A protein surface that mixes exposed aromatic rings with flexible, mostly positive side chains poses a double problem: a binder must cover the rings while accommodating the charges around them. The target here, a CSD domain-containing protein, presents such a site to a nanobody.

Target sequence: MKGTVKWFNKDKGFGFIAPDEGGKDIYVHRTNVDAPDNALHDGQRVQFETAEGRKGPEAKNVRPA

Starting nanobody: EVQLVESGGGLVQPGGSLTLSCAASGFTDDISMMAWYRQAPGKKRELVAGIIGGVYTKYMDSVKGRFTISRDNAKNSVYLQMNSLRAEDTAVYYCATSTRILGAEMREEDFDLWGQGTLVTVSS

Modelled complex:
């Protein structure tokens, strides 16, 4: 699945991804980011999988597209 | 069990200020979704302001620059500072939260716990 990072806060270690398929923005925690410093940038193109987490749907294996 | 208790509502003149408080009596995570909604008589309940994780904020257009949402994690509380109040701000204000994070849109259906509301009346 591909999407665009809506925003990511490096200090708090979380953000949201807008999926290319549409629908709700998907929560991402830095522990699921496979990128330098476990961080993403606003507007970054990514690929990821979705899974059900403790706080609802979340992105897994998030990496640059 | 988690309960939300709003306070700080009242009667104020146009141009005045009020601070609304919402205390959660249960445990919430440090990354949580909390918001203020309001409902005027005969109108739909609408998002006024929301906050996620103490850092991501969203405001309805008509309150931008006048209202500020903030969170105190140590007190498990969220606040709404309302300045430059107008008659159209008259409503019952509700605090809402969710144990889940279902999107940055903070849609009404994404919140599963609601306070009883506090009345704000702006009248000359």
């Amino acid at each position: 699945m591909k999407g665009t990072v809506k925003w990511f806060n490096k200090d708090k270690g979380f953000g949201f991804i807008a999926p290319d398929e549409g629908g709700k923005d998907i929560y991402v925690h830095r522990t699921n980011v496979d990128a330098p410093d476990n961080a993403l940038h606003d507007g970054q193109r990514v690929q990821f999988e979705t899974a059900e987490g403790r706080k609802g749907p979340e992105a897994k294996n998030v990496r640059p597209a | 069990e988690v309960q939300l208790v709003e306070s700080g509502g009242g009667l104020v003149q146009p141009g005045g200020s009020l601070t609304l408080s919402c205390a959660a009596s249960g445990f919430t995570d440090d990354i949580s979704m909390m918001a203020w909604y309001r409902q005027a008589p005969g109108k739909k309940r609408e998002l006024v302001a929301g906050i996620i994780g103490g850092v991501y904020t969203k405001y309805m257009d008509s309150v931008k620059g006048r209202f500020t949402i903030s969170r105190d994690n140590a007190k498990n509380s969220v606040y709404l500072q309302m300045n430059s109040l107008r008659a159209e701000d008259t409503a019952v204000y509700y605090c809402a939260t969710s144990t889940r994070i279902l999107g940055a849109e903070m849609r009404e259906e994404d919140f599963d716990l609601w306070g009883q509301g506090t009345l704000v009346t702006v009248s000359s």

All structures and outcomes here are computed rather than measured, with binding judged from models of the complex. Numbering is sequential along each chain, not by an antibody scheme. Each candidate edits the current lead, initially the starting nanobody.

## Candidate 1

In CDR3, R100 forms a salt bridge with target E52 and rests against target K55, while A104 touches target F16. Does binding go down after R100F+A104Y?

Prediction: Yes, it goes down. No reliable pose emerges. Tyrosine may crowd target F16, but neither edit is tested alone.

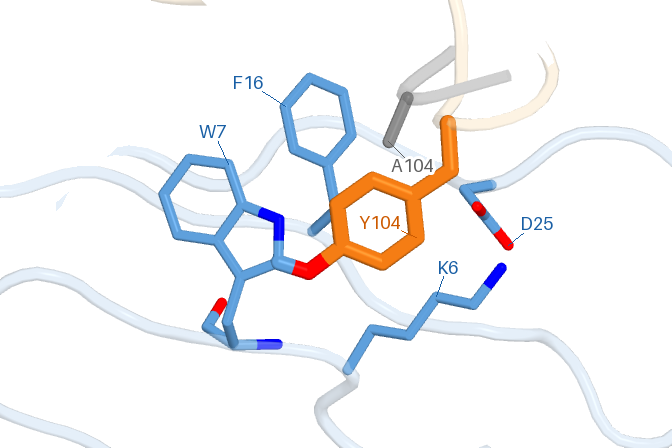
A104Y near target K6, W7, F16 and D25, with the old side chain gray, the new one orange and target residues blue. These views use one predicted model apiece and draw its polar contacts as dashes; a bond that most other predictions lack is treated as absent in the text.

## Candidate 2

In CDR2, I52 lies on target F14 and F16, G53 grazes target K12 and F14, and V55 meets target N9, K12 and F14. Is I52T+G53N+V55L likely to make the binder stickier?

Prediction: No, likely less sticky. The pose is uncertain, though the added polar groups may suit these aromatic rings poorly.

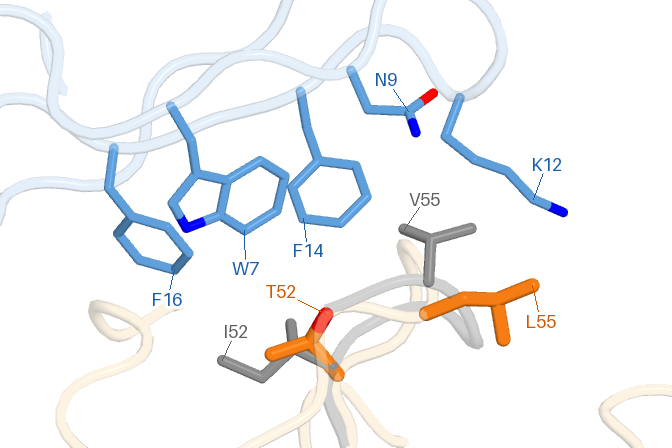
V55L and I52T, laid onto the earlier pose, near target W7, F14 and F16.

## Candidate 3

Y56 in CDR2 contacts target W7. In CDR3, R100 pairs with target E52, and L102 brushes target K24 and P57. Is Y56F+R100N+L102N likely to hurt the interaction?

Prediction: Yes, it likely hurts. The binder cannot be placed confidently. Short, polar asparagines may offer too little packing surface.

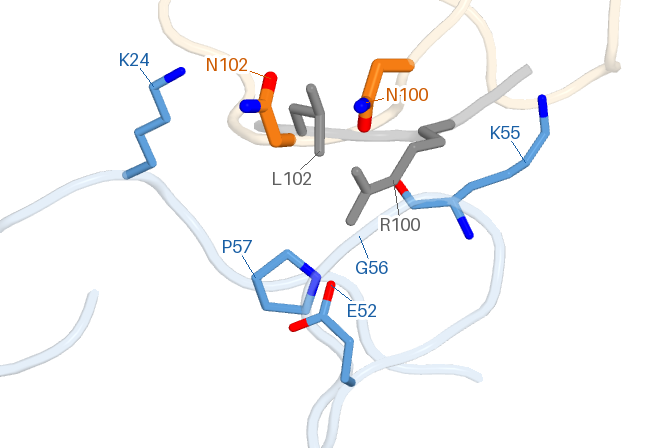
R100N and L102N near target K24, E52, K55 and P57.

## Candidate 4

Binder I52 covers target F14 and F16, while G103 in CDR3 just reaches target F16 and D25. How does I52F+G103R look for binding?

Prediction: Poor; binding deteriorates. No dependable pose results. Both edits add bulk beside target F16, where room may be limited.

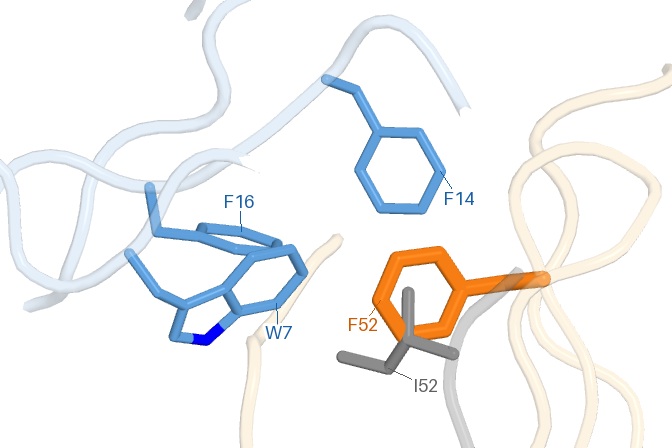
I52F near target W7, F14 and F16.

## Candidate 5

R100K+L102T keeps the positive charge facing target E52 and shortens a side chain skimming target K24 and P57. Is this variant expected to bind more strongly than the current lead?

Prediction: No, more weakly. Its contacts are unresolved, but keeping the charge is apparently not enough to offset the other changes.

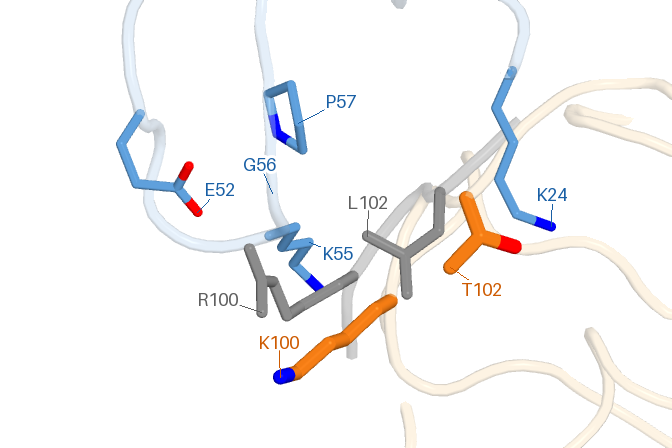
R100K and L102T near target K24, E52, K55 and P57.

## Candidate 6

D29R+R100D+E105K reverses three charges. D29 in CDR1 pairs with target R54 and K55, R100 pairs with target E52, and E105 in CDR3 hydrogen-bonds to the backbone of target D25. Would binding suffer?

Prediction: Yes, it would. The pose is unreliable, but reversal plausibly turns existing salt bridges into repulsions.

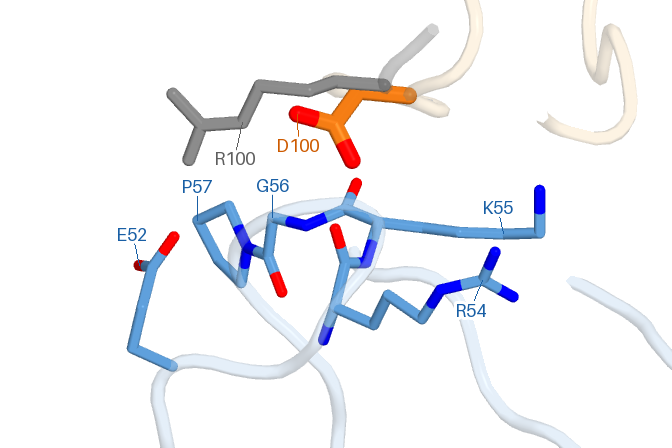
R100D, laid onto the earlier pose, near target E52, R54 and K55.

## Candidate 7

Binder V55 sits against target N9, K12 and F14. E105 bonds to the backbone of target D25, despite their like charges. Does binding fall after V55Y+E105T?

Prediction: Yes, it falls. No clear pose forms. Tyrosine may be too large, or threonine too short to keep the hydrogen bond.

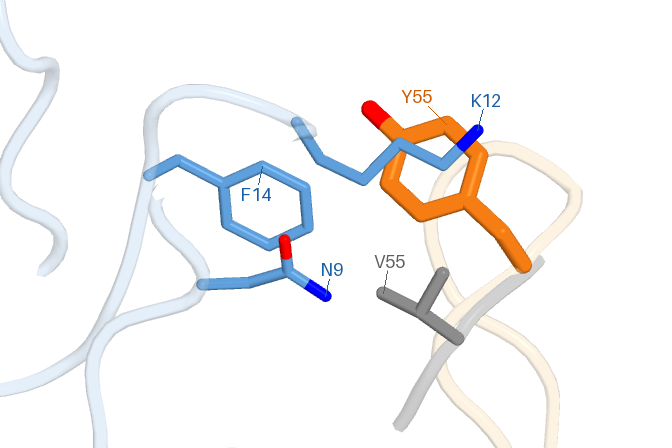
V55Y near target N9, K12 and F14.

## Candidate 8

T99 in CDR3 makes only glancing contact with target K55. Is T99N likely to make the binder stickier?

Prediction: Yes, likely stickier. N99 gains a backbone hydrogen bond with target K55. Replacing the branched threonine may let the loop settle closer to the target. This candidate becomes the current lead.

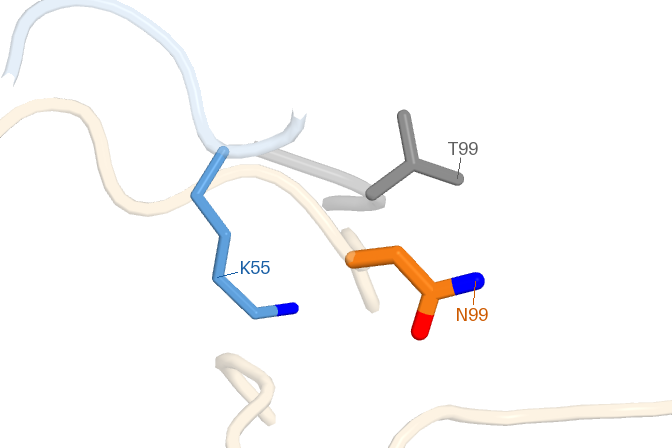
T99N beside target K55.

## Candidate 9

I101 in CDR3 nestles against target F16, Y27 and K55, bonding backbone to backbone with the last. Binder I52 and G103 also border target F16. Is I52M+I101W+G103I likely to hurt the interaction?

Prediction: Yes, severely. The model finds no trustworthy pose. Tryptophan and isoleucine may overfill the closely fitted centre of the interface.

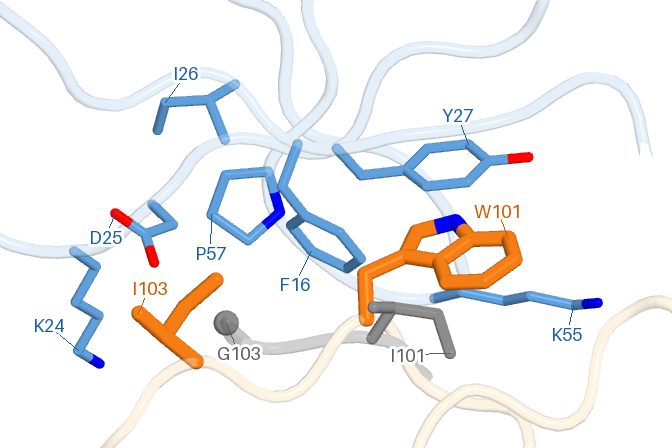
I101W and G103I near target F16, D25, Y27 and K55.

## Candidate 10

S32 in CDR1 has no consistent contact with the target. How does S32L look for binding?

Prediction: Poor; binding deteriorates. L32 finds no steady partner either, and binder V55 loses a contact it has with target W7 in the current lead. The effect seems indirect, perhaps through shifted loops.

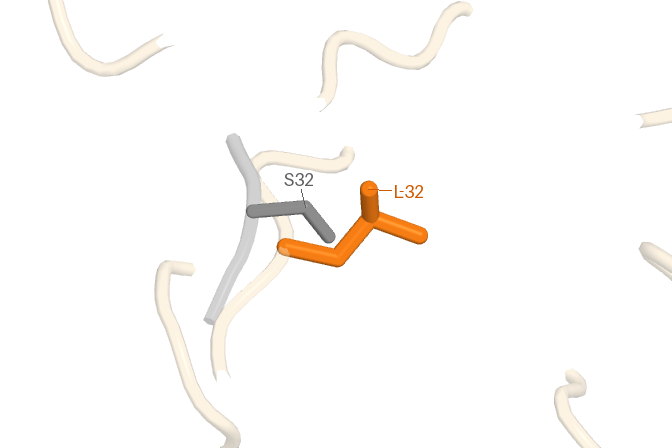
S32L, with no target residue close enough to draw.

## Candidate 11

Binder D29 pairs with target R54 and K55, G53 grazes target K12 and F14, and V55 contacts both of those plus target W7 and N9. Is D29T+G53R+V55Y expected to bind more strongly than the current lead?

Prediction: No, far more weakly. Its placement is uncertain. Removing an acid and adding arginine may be costly beside so many positive groups.

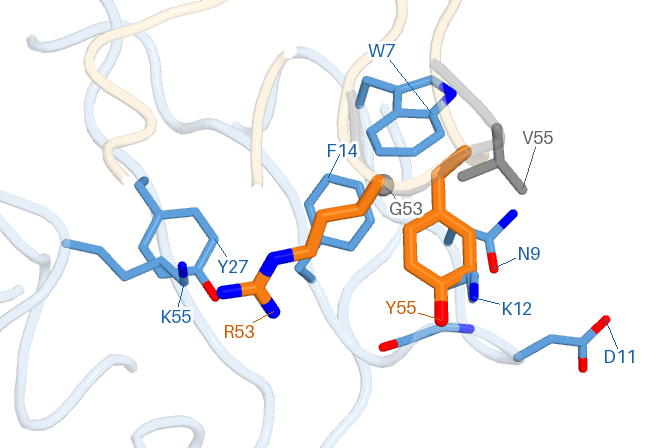
V55Y and G53R, laid onto the earlier pose, near target W7, K12, F14 and K55.

## Candidate 12

I31 in CDR1 touches target F14 and Y27 and has a backbone hydrogen bond with target K55. R100 engages target E52 and K55. Would binding suffer with I31Q+R100Q?

Prediction: Yes, greatly. No convincing pose remains. Glutamine may cover the rings poorly at 31, and it cannot form a salt bridge at 100.

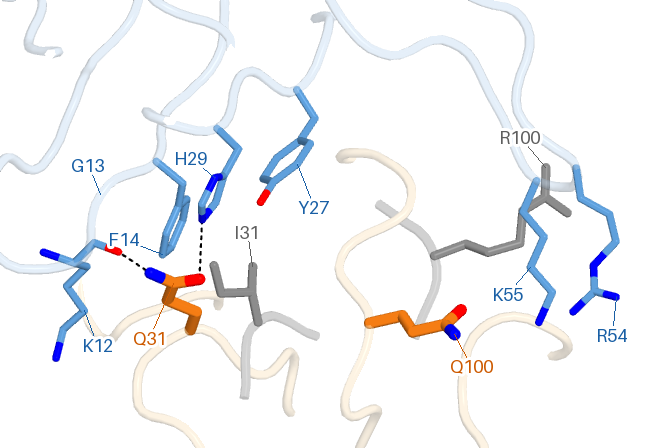
I31Q and R100Q near target F14, Y27 and K55.

## Candidate 13

Binder I31 and N99 both hydrogen-bond with target K55, as E105 does with target D25. Does binding go down after I31L+N99E+E105Y?

Prediction: Yes, sharply. Several contact points change together, and without a reliable pose the cause stays open.

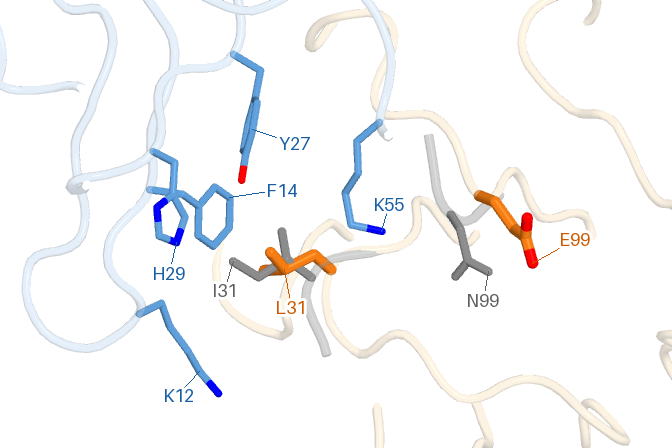
I31L and N99E near target F14, Y27 and K55.

## Candidate 14

E105A removes an acid that lies near the negative charge of target D25 and hydrogen-bonds to its backbone. Is this likely to make the binder stickier?

Prediction: No, likely much less sticky. This edit alone leaves the pose unresolved, suggesting that the acid's polar interactions outweigh any repulsion.

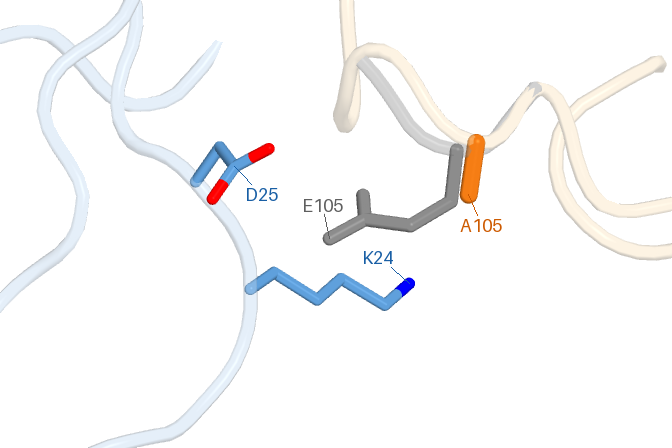
E105A near target K24 and D25.

## Candidate 15

Binder D29 forms salt bridges with target R54 and K55, and L102 now has a backbone hydrogen bond with target K24. Is D29W+L102F likely to hurt the interaction?

Prediction: Yes, badly. New contacts cannot be assigned. Losing the salt bridges is a plausible cause, though phenylalanine may contribute.

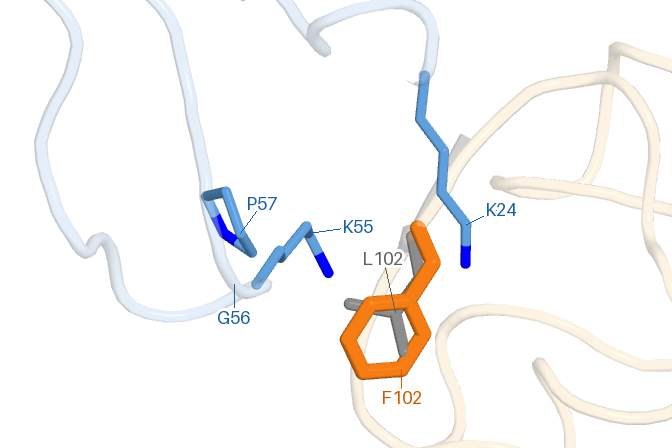
L102F near target K24, K55 and P57.

## Candidate 16

G53 in CDR2 only skims target K12 and F14, while L102 in CDR3 has its backbone hydrogen bond with target K24. How does G53L+L102Y look for binding?

Prediction: Promising; binding improves. L53 lies against target F14 and Y27, and Y102 against target P57. Binder Y56 gains contact with target F14, as do E105 and R107 with target K24. Meanwhile, D29 loses its salt bridge to target K55, and I31 leaves target F14 and Y27.

Leucine seems to take over those rings while tyrosine supplies a flat face for proline, though their contributions cannot be separated. Both edits enter the current lead.

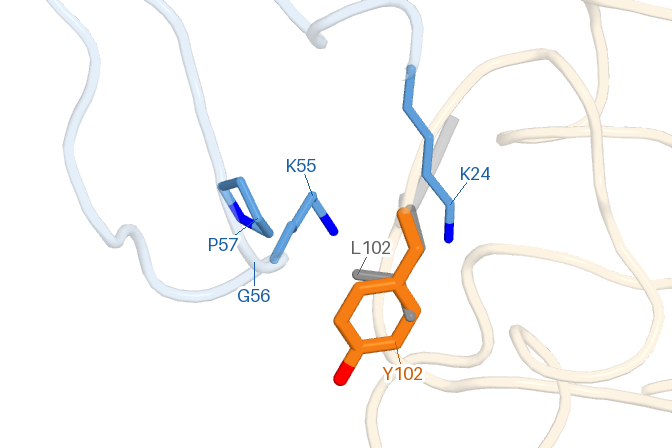
L102Y near target K24, K55 and P57.

## Candidate 17

In CDR3, R100 engages target E52 and K55, E105 contacts target K24 and D25, and R107 rests against target K24. Is R100F+E105D+R107E expected to bind more strongly than the current lead?

Prediction: Yes, more strongly. F100 gives up the salt bridge but stays against target K55. D105, still near target D25, forms a salt bridge with target K6, and E107 forms one with target K24. Binder L53 and A104 gain contacts with target K55 and K6, respectively.

A more negative loop probably complements these lysines better, although no edit is isolated. All three are carried forward. R100F also appears in candidate 1, so that loss may reflect A104Y or the different background.

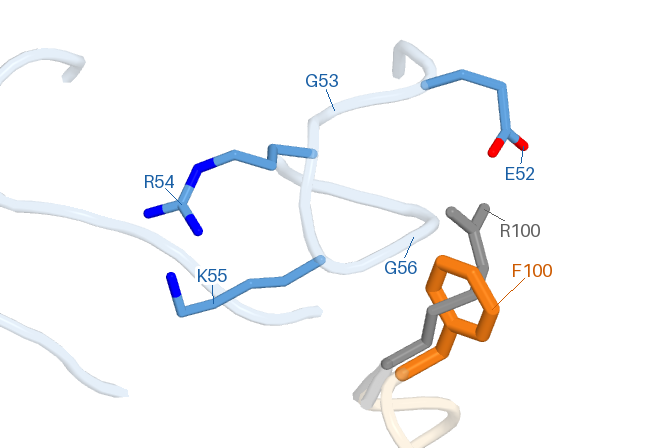
R100F near target E52, R54 and K55.

## Candidate 18

Binder I52 touches target F16, F100 leans on target K55, and G103 brushes target F16 and D25. Would binding suffer with I52W+F100L+G103A?

Prediction: Yes, heavily. No firm pose emerges. Crowding around target F16 is again plausible, as is poorer coverage of target K55.

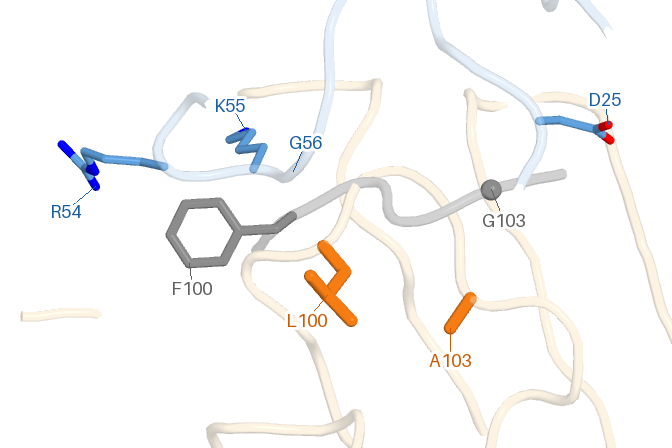
F100L and G103A near target D25, R54 and K55.

## Candidate 19

Binder S32 now grazes target K55, L53 covers target F14, Y27 and K55, and V55 meets target W7, K12 and F14. Does binding drop after S32E+L53V+V55L?

Prediction: Yes, steeply. The pose is in doubt. Valine may reach too little and leucine too far, and the added acid's role is unknown.

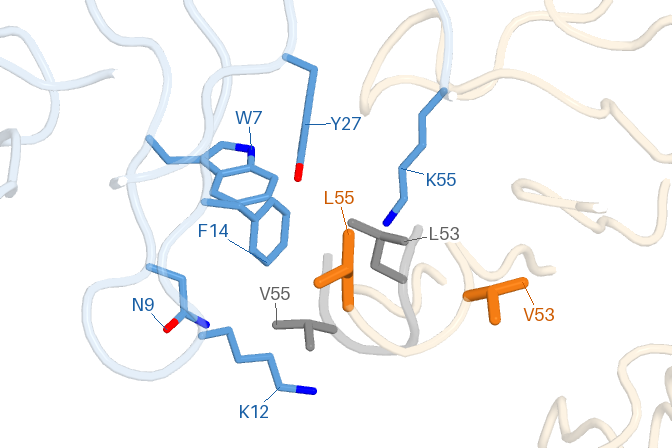
V55L and L53V near target W7, K12, F14 and Y27.

## What this target wants

The best design is candidate 17, carrying G53L+T99N+R100F+L102Y+E105D+R107E. It has a confidently modelled interface and is predicted to bind far better than the start.

Final sequence: EVQLVESGGGLVQPGGSLTLSCAASGFTDDISMMAWYRQAPGKKRELVAGIILGVYTKYMDSVKGRFTISRDNAKNSVYLQMNSLRAEDTAVYYCATSNFIYGADMEEEDFDLWGQGTLVTVSS

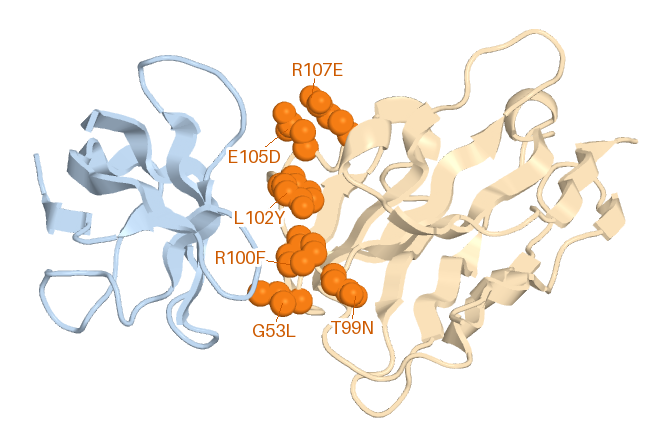
The final complex, with the target pale blue, the binder pale orange and side chains that differ from the start as orange spheres.

The predictions favor a closely fitted hydrophobic centre. Binder I52, L53, V55, Y56, I101 and A104 together cover target W7, F14, F16 and Y27, and I101 also bonds to the backbone of target K55. Beside them, aromatic F100 and Y102 lie against target K55 and P57.

At the rim, they favor acids: binder D30 pairs with target R54, D105 with target K6, and E107, E109 and D110 with target K24.

Single edits give the clearest advice: prefer asparagine to threonine at binder position 99, keep an acid at 105, and avoid leucine at 32. Combined edits argue more tentatively against extra bulk at 52, 55, 101, 103 and 104, and against polar replacements for the side chains covering the target's rings.